Interviewer: Which part of the target, acylphosphatase, does this minibinder cover?

Designer: A loop, the helix that follows it and a second loop nearby, together offering exposed backbone, hydrophobic side chains and positive charges. All structures and binding changes here are computed predictions, not measurements.

Interviewer: The target sequence is: MLCHFSIPCVSDSMATGSGNVGSKETTNVSFVSCDFEVFGTVQGVFFRKHTQKEATKLNLVGWVKNASSGTVQGHMEGRKDNINKMKTWLRTTGSPKSKITKADFSNEKTITQLNGTSFNVNK

The starting binder, built from three helices, is: WREFYSERELERKKERAMRFLEKGDDDARGMKRIIERYERLVRLYRRKGGSDRELRRYLREYQELIEAVLRSM

Co-folded model of the target and the binder:
């Protein structure tokens, strides 16, 4: 880490304390953006509503929809740890009566700003 | 390890779940049909005095379906 390793360019007024300012890396917050597609018995079982609920709980933004192919598709952005938790949920949990056979994730990238303020169900 | 609800509790929960489903997207319509099918099986189970092992399994599934709807509200 540049600030951690060698770059004492941090102003004392910005450091805010005499101690360790462990939140400096959080002022350069990066997020993860990715798309997902979930396969199985995932339509007609409130999967989209539960996806919205879980994503909102994890402070993710994005959207989810039913695809004409019978899958559930969407997009999500947020902190990496919460994206990883959401991936696990999409692979293993889903809605109470869903049966998930697999979840695919694609177009994963690091972004510096979220593209939205909420997680929405699209039709 | 889910316990059976009393008949009164189950009816109250079912009424709440069905009220939610009346606002009806495709998820709600599908779930409503499944719950109504199991309701008929549960009525048969209760008419037999609760002695039929297969119909007791349908009561458990019926309660789980109602709970799934309530968790989706």

Each trial alters the working design, meaning the best so far. We begin with leucine 21 to methionine, where the binder's first helix rests against the target's Phe46. Is predicted binding tighter, looser or the same?

Designer: Tighter, so Met21 joins the working design. It only grazes Phe46, while the binder's Ala68 gains contact with the target's Lys97. Perhaps the flexible methionine lets the helices settle differently.

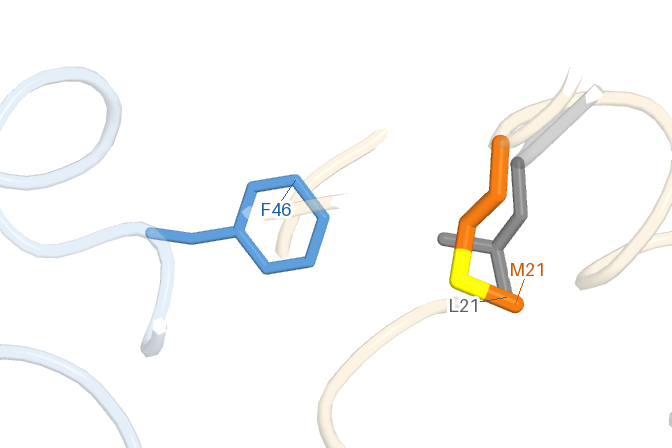
Leucine 21 to methionine beside Phe46, with the old side chain gray, the new one orange and target residues blue. Only one of the repeated predictions is pictured each time, with dashes for its possible hydrogen bonds; the discussion ignores those that don't recur across predictions.

Interviewer: Next is aspartate 27 to alanine, in the second helix. Asp27 hydrogen-bonds to the target's backbone at Gly44, Val45 and Phe46, lies against that loop and forms a salt bridge with Arg48. What is the expected affinity change?

Designer: A large decrease, with no reliable bound arrangement. A carboxylate can accept hydrogen bonds from backbone amides while pairing with arginine. Alanine does neither, so the binder probably loses an anchor.

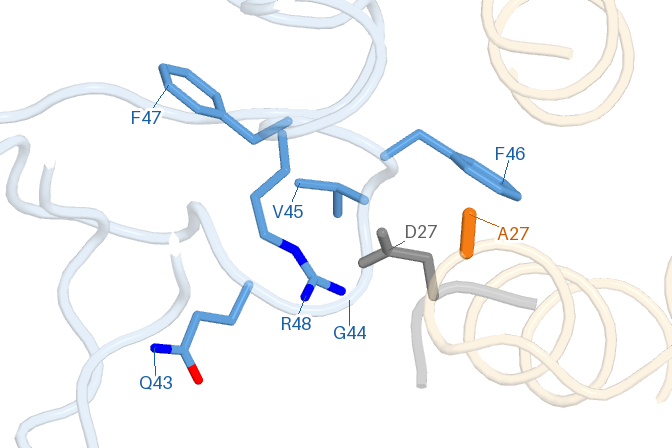
Aspartate 27 to alanine, overlaid on the earlier pose, with target residues Gln43 through Arg48.

Interviewer: Glu64, in the third helix, forms a salt bridge with the target's Lys97. Does glutamate 64 to lysine leave predicted binding intact?

Designer: No, it impairs it severely, and the binder's placement becomes uncertain. The likely cause is that an attraction turns into repulsion between lysines.

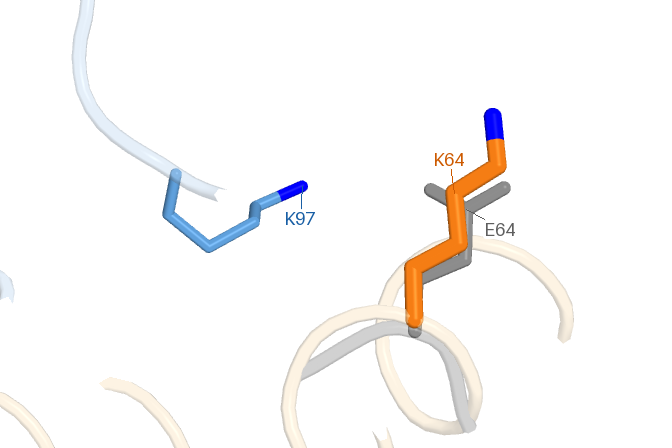
Glutamate 64 to lysine beside the target's Lys97.

Interviewer: Asp26, in the second helix, pairs with the target's Arg48 in the starting design, but now just brushes Gly44, Arg48 and Asn66. What is the verdict on aspartate 26 to asparagine?

Designer: Much looser in the prediction, with no dependable pose. Such light contacts hardly explain that. Asparagine has a similar shape but no charge, so negative charge near Arg48 may matter even without a steady salt bridge.

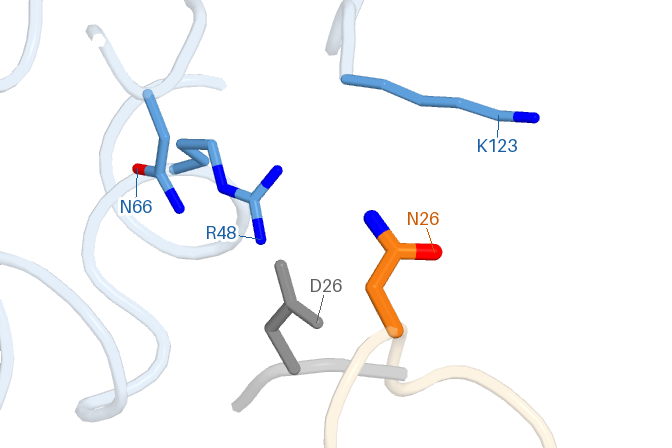
Aspartate 26 to asparagine, overlaid on the earlier pose, with the target's Arg48, Asn66 and Lys123.

Interviewer: Met31, also in the second helix, lies against the target's Phe46 and Lys97. How should affinity respond to methionine 31 to phenylalanine?

Designer: A large drop is predicted. Phe31 keeps those partners, touches Val45 and makes a backbone-to-backbone hydrogen bond with the target's Gly44, but the binder's Ala68 loses Lys97. The rigid ring may shift the binder, so extra local contact need not mean a better fit.

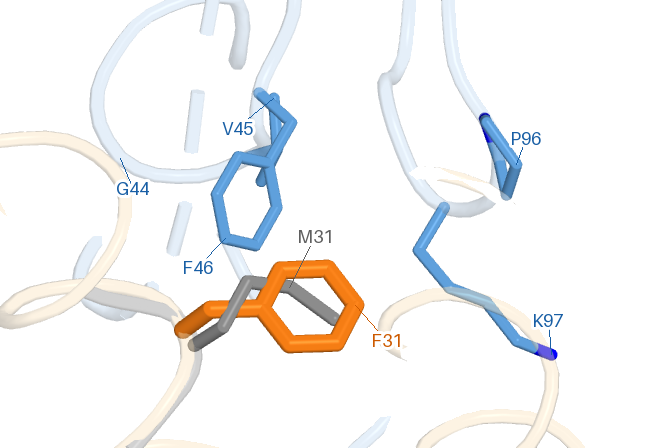
Methionine 31 to phenylalanine, with the old binder overlaid on the new pose, near the target's Gly44, Val45, Phe46, Pro96 and Lys97.

Interviewer: Back to Asp27, which holds the target's loop backbone and Arg48. Does modelled binding survive aspartate 27 to proline?

Designer: No, it suffers badly, and no convincing complex emerges. Proline can suit the start of a helix, but like alanine it lacks the carboxylate, which is probably the shared problem.

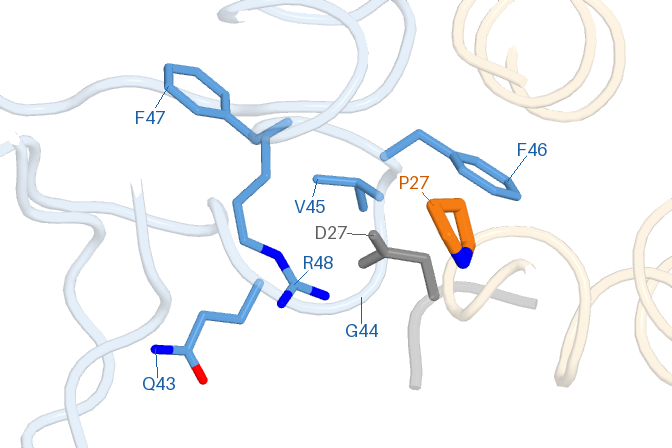
Aspartate 27 to proline, overlaid on the earlier pose, with target residues Gln43 through Arg48.

Interviewer: Phe20, in the first helix, sits against the target's Phe46 and Lys49. Does phenylalanine 20 to lysine come out tighter, looser or the same?

Designer: Far looser, by prediction, and the docking is unresolved. The swap removes an aromatic partner for Phe46 and puts positive charge near Lys49. Either could be responsible.

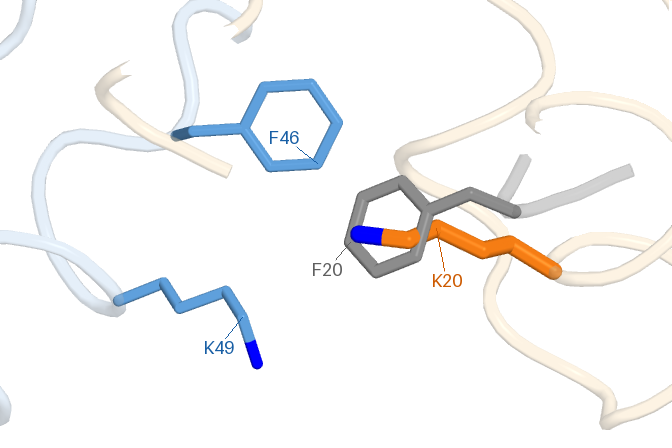
Phenylalanine 20 to lysine, overlaid on the earlier pose, with the target's Phe46 and Lys49.

Interviewer: Its neighbour Met21 only skims the target's Phe46. What affinity change is expected from methionine 21 to alanine?

Designer: A decrease. Ala21 has no lasting contact with the target. The binder's Val69 now meets Phe46, but Leu65 loses the target's Lys97 and Ala68 loses Pro96. A longer side chain at 21 may help position the third helix.

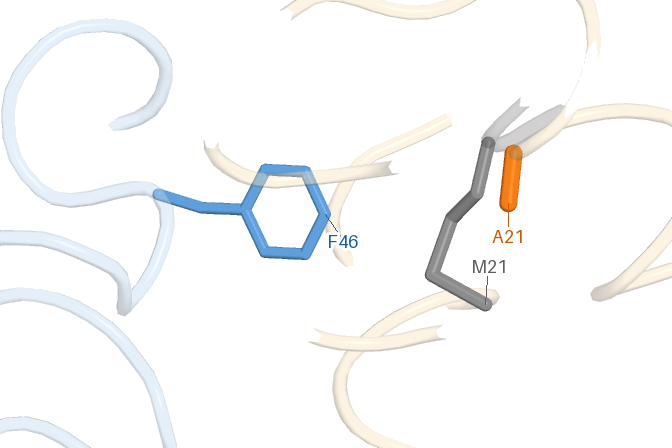
Methionine 21 to alanine near the target's Phe46.

Interviewer: Ser72, at the end of the third helix, nestles against the target's Phe46 and His50 and hydrogen-bonds to that histidine. Does serine 72 to asparagine preserve predicted binding?

Designer: No, it weakens it greatly, leaving no trustworthy pose. Asparagine can form hydrogen bonds too, but its larger amide may not fit where the hydroxyl does.

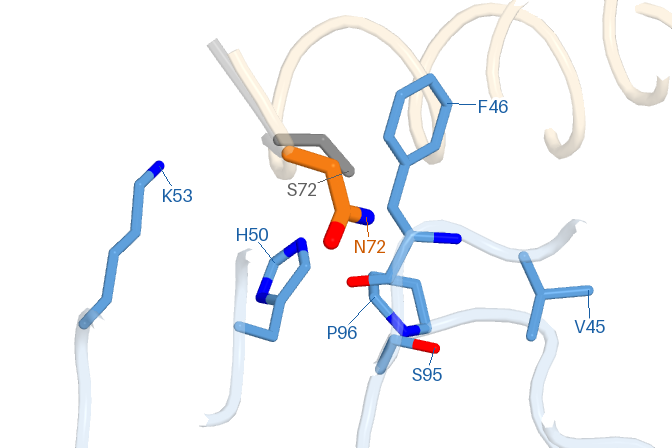
Serine 72 to asparagine, overlaid on the earlier pose, with the target's Val45, Phe46, His50, Lys53, Ser95 and Pro96.

Interviewer: And your verdict on serine 72 to glutamine, at that same contact with Phe46 and His50?

Designer: Predicted to be much looser, again without a settled position. Extra reach does not rescue the amide, which suggests this spot needs something small.

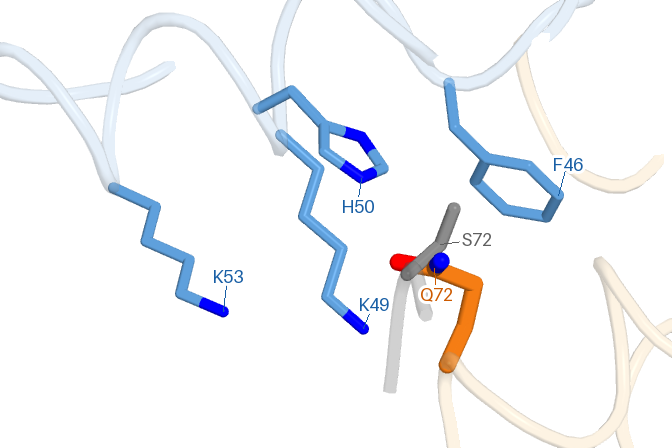
Serine 72 to glutamine among the target's Phe46, Lys49, His50 and Lys53.

Interviewer: Now two swaps together: isoleucine 34 to arginine and arginine 71 to lysine. Ile34, in the second helix, makes no consistent target contact. Arg71, in the third, touches the target's Pro96 and has a backbone hydrogen bond to Lys53. What happens to expected affinity?

Designer: It increases, and both enter the working design. Lys71 keeps the same contacts, while Arg34 lands near the target's Lys97, a like charge. These contacts don't explain the gain, and neither swap can be credited alone.

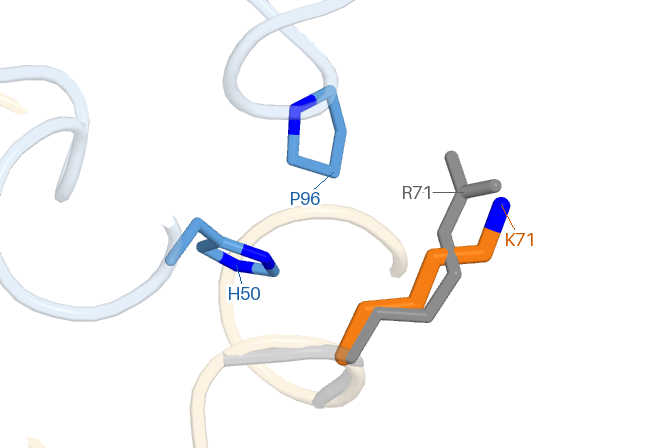
Arginine 71 to lysine with the target's His50 and Pro96.

Interviewer: Glu61, in the third helix, also forms a salt bridge with the target's Lys97. Does glutamate 61 to serine leave modelled binding intact?

Designer: No, it impairs it. Ser61 makes no steady contact, presumably because it is too short and has no charge to attract the lysine.

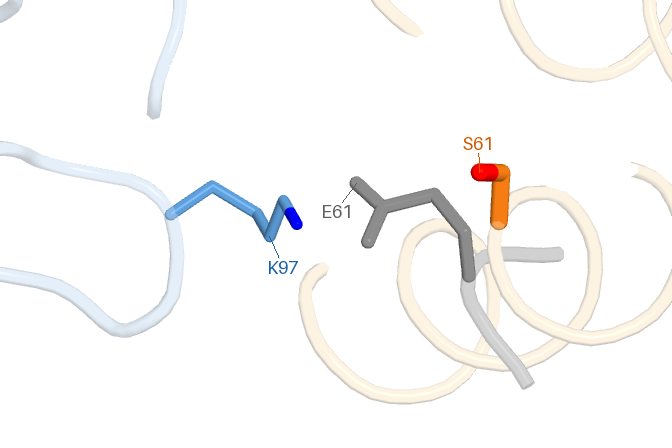
Glutamate 61 to serine near the target's Lys97.

Interviewer: Arg34 sits close to the positive charge of the target's Lys97. Tighter, looser or the same for arginine 34 to tryptophan?

Designer: Looser, the prediction says. Trp34 finds no regular partner on the target, and removing the apparent repulsion brings no net benefit. This position may prefer a polar side chain to a hydrophobic one, though the contacts don't show why.

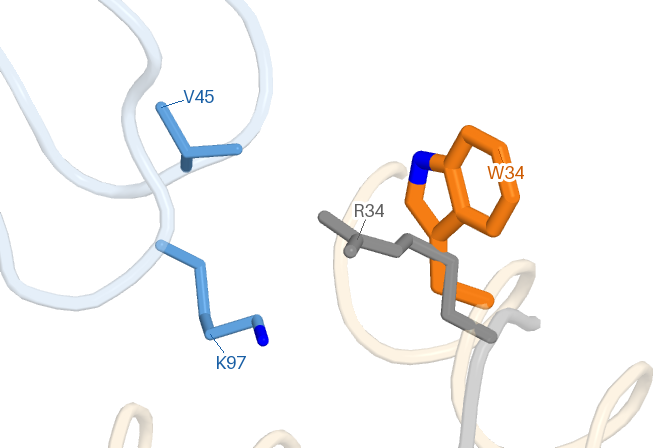
Arginine 34 to tryptophan near the target's Val45 and Lys97.

Interviewer: Returning to Glu61 and its salt bridge with the target's Lys97, what affinity change is expected for glutamate 61 to aspartate?

Designer: A decrease. Asp61 keeps the charge but loses the bridge. It is one methylene shorter, so reach seems to matter as well as charge.

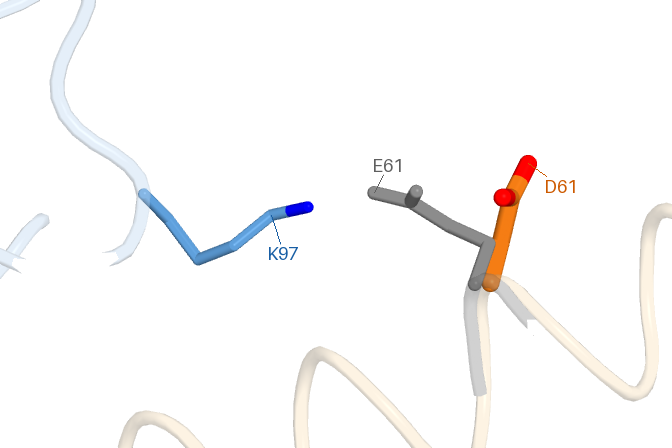
Glutamate 61 to aspartate near the target's Lys97.

Interviewer: Take glutamate 61 to arginine with methionine 73 to phenylalanine. Glu61 pairs with the target's Lys97, and Met73, at the binder's tail, has a backbone hydrogen bond to Lys53. Does predicted binding hold up?

Designer: No, it falls sharply. Arg61 has no stable contact, while Phe73 lies against the target's Phe46 and Lys49. The binder's Ser72 gains packing with His50, but Phe20 loses Phe46, Asp27 loses its bond to Val45, and Leu65 loses Lys97. The missing salt bridge probably contributes, and the new ring may displace Phe20, but their shares can't be separated.

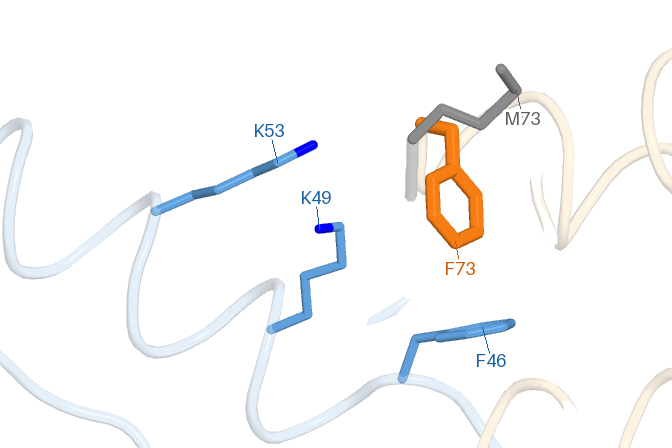
Methionine 73 to phenylalanine with the target's Phe46, Lys49 and Lys53.

Interviewer: Glu54, in the third helix, has no persistent contact with the target. What is the verdict on glutamate 54 to arginine?

Designer: About the same predicted binding, so the working design keeps Glu54. Arg54 doesn't engage the target either, which is probably why this charge reversal is tolerated.

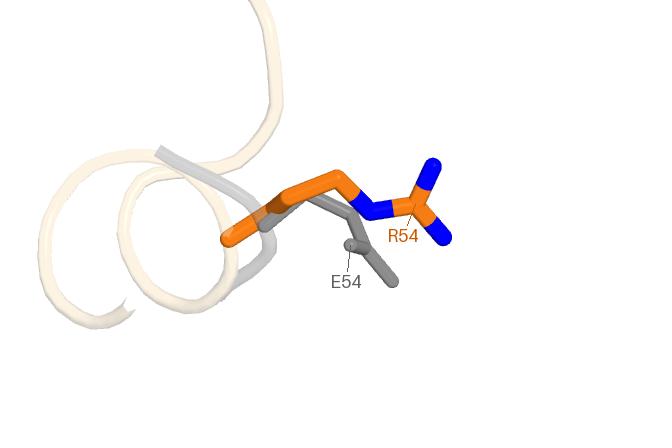
Glutamate 54 to arginine, with no target residue close enough to draw.

Interviewer: Consider arginine 34 to lysine with alanine 68 to proline. Arg34 is near the target's Lys97, and Ala68, in the third helix, fits against Pro96 and Lys97. Which way does expected affinity move?

Designer: Steeply down, with no credible placement. Proline within a helix breaks backbone hydrogen bonding, making it the natural suspect, but Lys34 could contribute too.

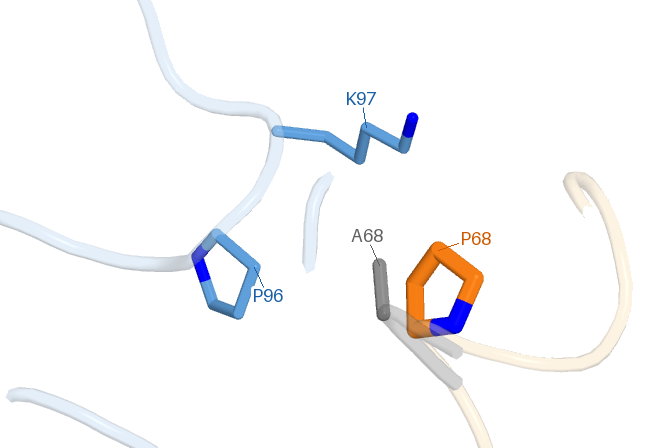
Alanine 68 to proline beside the target's Pro96 and Lys97.

Interviewer: Gly30, in the second helix, makes only glancing contact with the target's Gly44. Does glycine 30 to serine leave predicted binding intact?

Designer: Yes, and it improves it, so the working design takes Ser30. It sits against Gly44 and hydrogen-bonds to its backbone. The small hydroxyl seems to extend the binder's hold on the loop that Asp27 already grips.

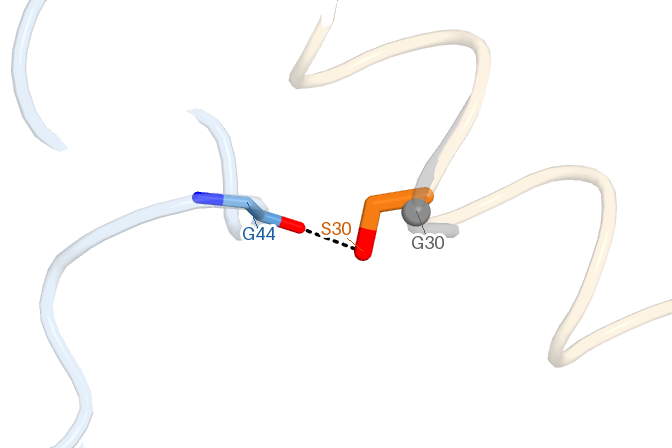
Glycine 30 to serine beside the target's Gly44.

Interviewer: Then arginine 34 to asparagine with valine 69 to isoleucine. Arg34 neighbours the target's Lys97, and Val69, in the third helix, lightly touches Phe46. Tighter, looser or the same?

Designer: Far looser in the prediction, and the pose is in doubt. Isoleucine might crowd the packing around Phe46, or losing arginine might matter. This pair can't tell us which.

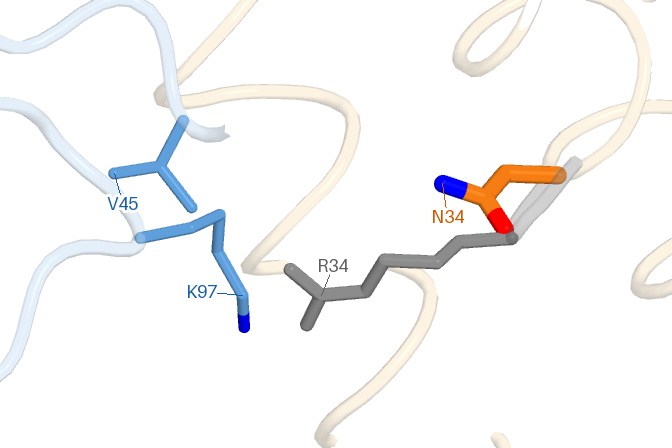
Arginine 34 to asparagine, overlaid on the earlier pose, with the target's Val45 and Lys97.

Interviewer: Which design comes out best overall?

Designer: The one carrying Met21, Ser30, Arg34 and Lys71. It is predicted to bind far better than the start, with a confidently modelled interface.

Its sequence is: WREFYSERELERKKERAMRFMEKGDDDARSMKRRIERYERLVRLYRRKGGSDRELRRYLREYQELIEAVLKSM

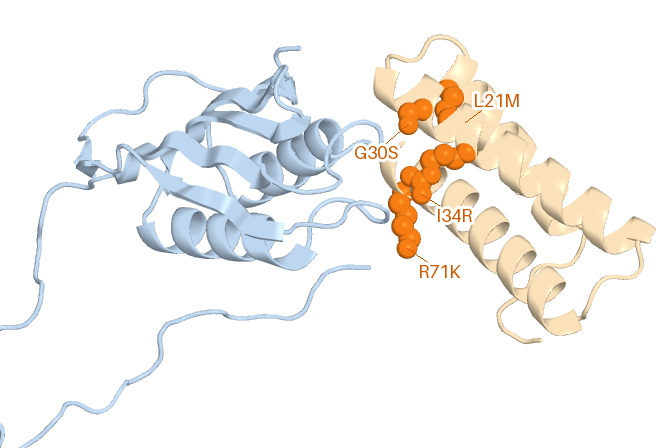
The final complex, with the target pale blue, the binder pale orange and side chains that differ from the start as orange spheres.

Interviewer: So what does this target want from a binder?

Designer: The predictions favor acidic side chains facing its positive charges. The binder's Asp27 holds the loop backbone at Gly44 and Val45 and, with Asp25 and Asp26, pairs with Arg48. Glu61 and Glu64 meet Lys97, with glutamate's full length preferred at 61.

They also favor hydrophobic cover for the target's Phe46 from the binder's Phe20 and Met31, with methionine nearby at 21. Small hydroxyls suit the close approaches, Ser30 at the target's Gly44 and Ser72 at His50. The binder's Leu65, Ala68 and Lys71 line the loop bearing Pro96 and Lys97, and arginine is the best-performing residue tried at 34, for unclear reasons.

The changes to avoid are neutralizing or reversing those interface acids, putting lysine at 20, shrinking 21 to alanine, adding bulk at 31 or 72, and probably placing proline within the third helix.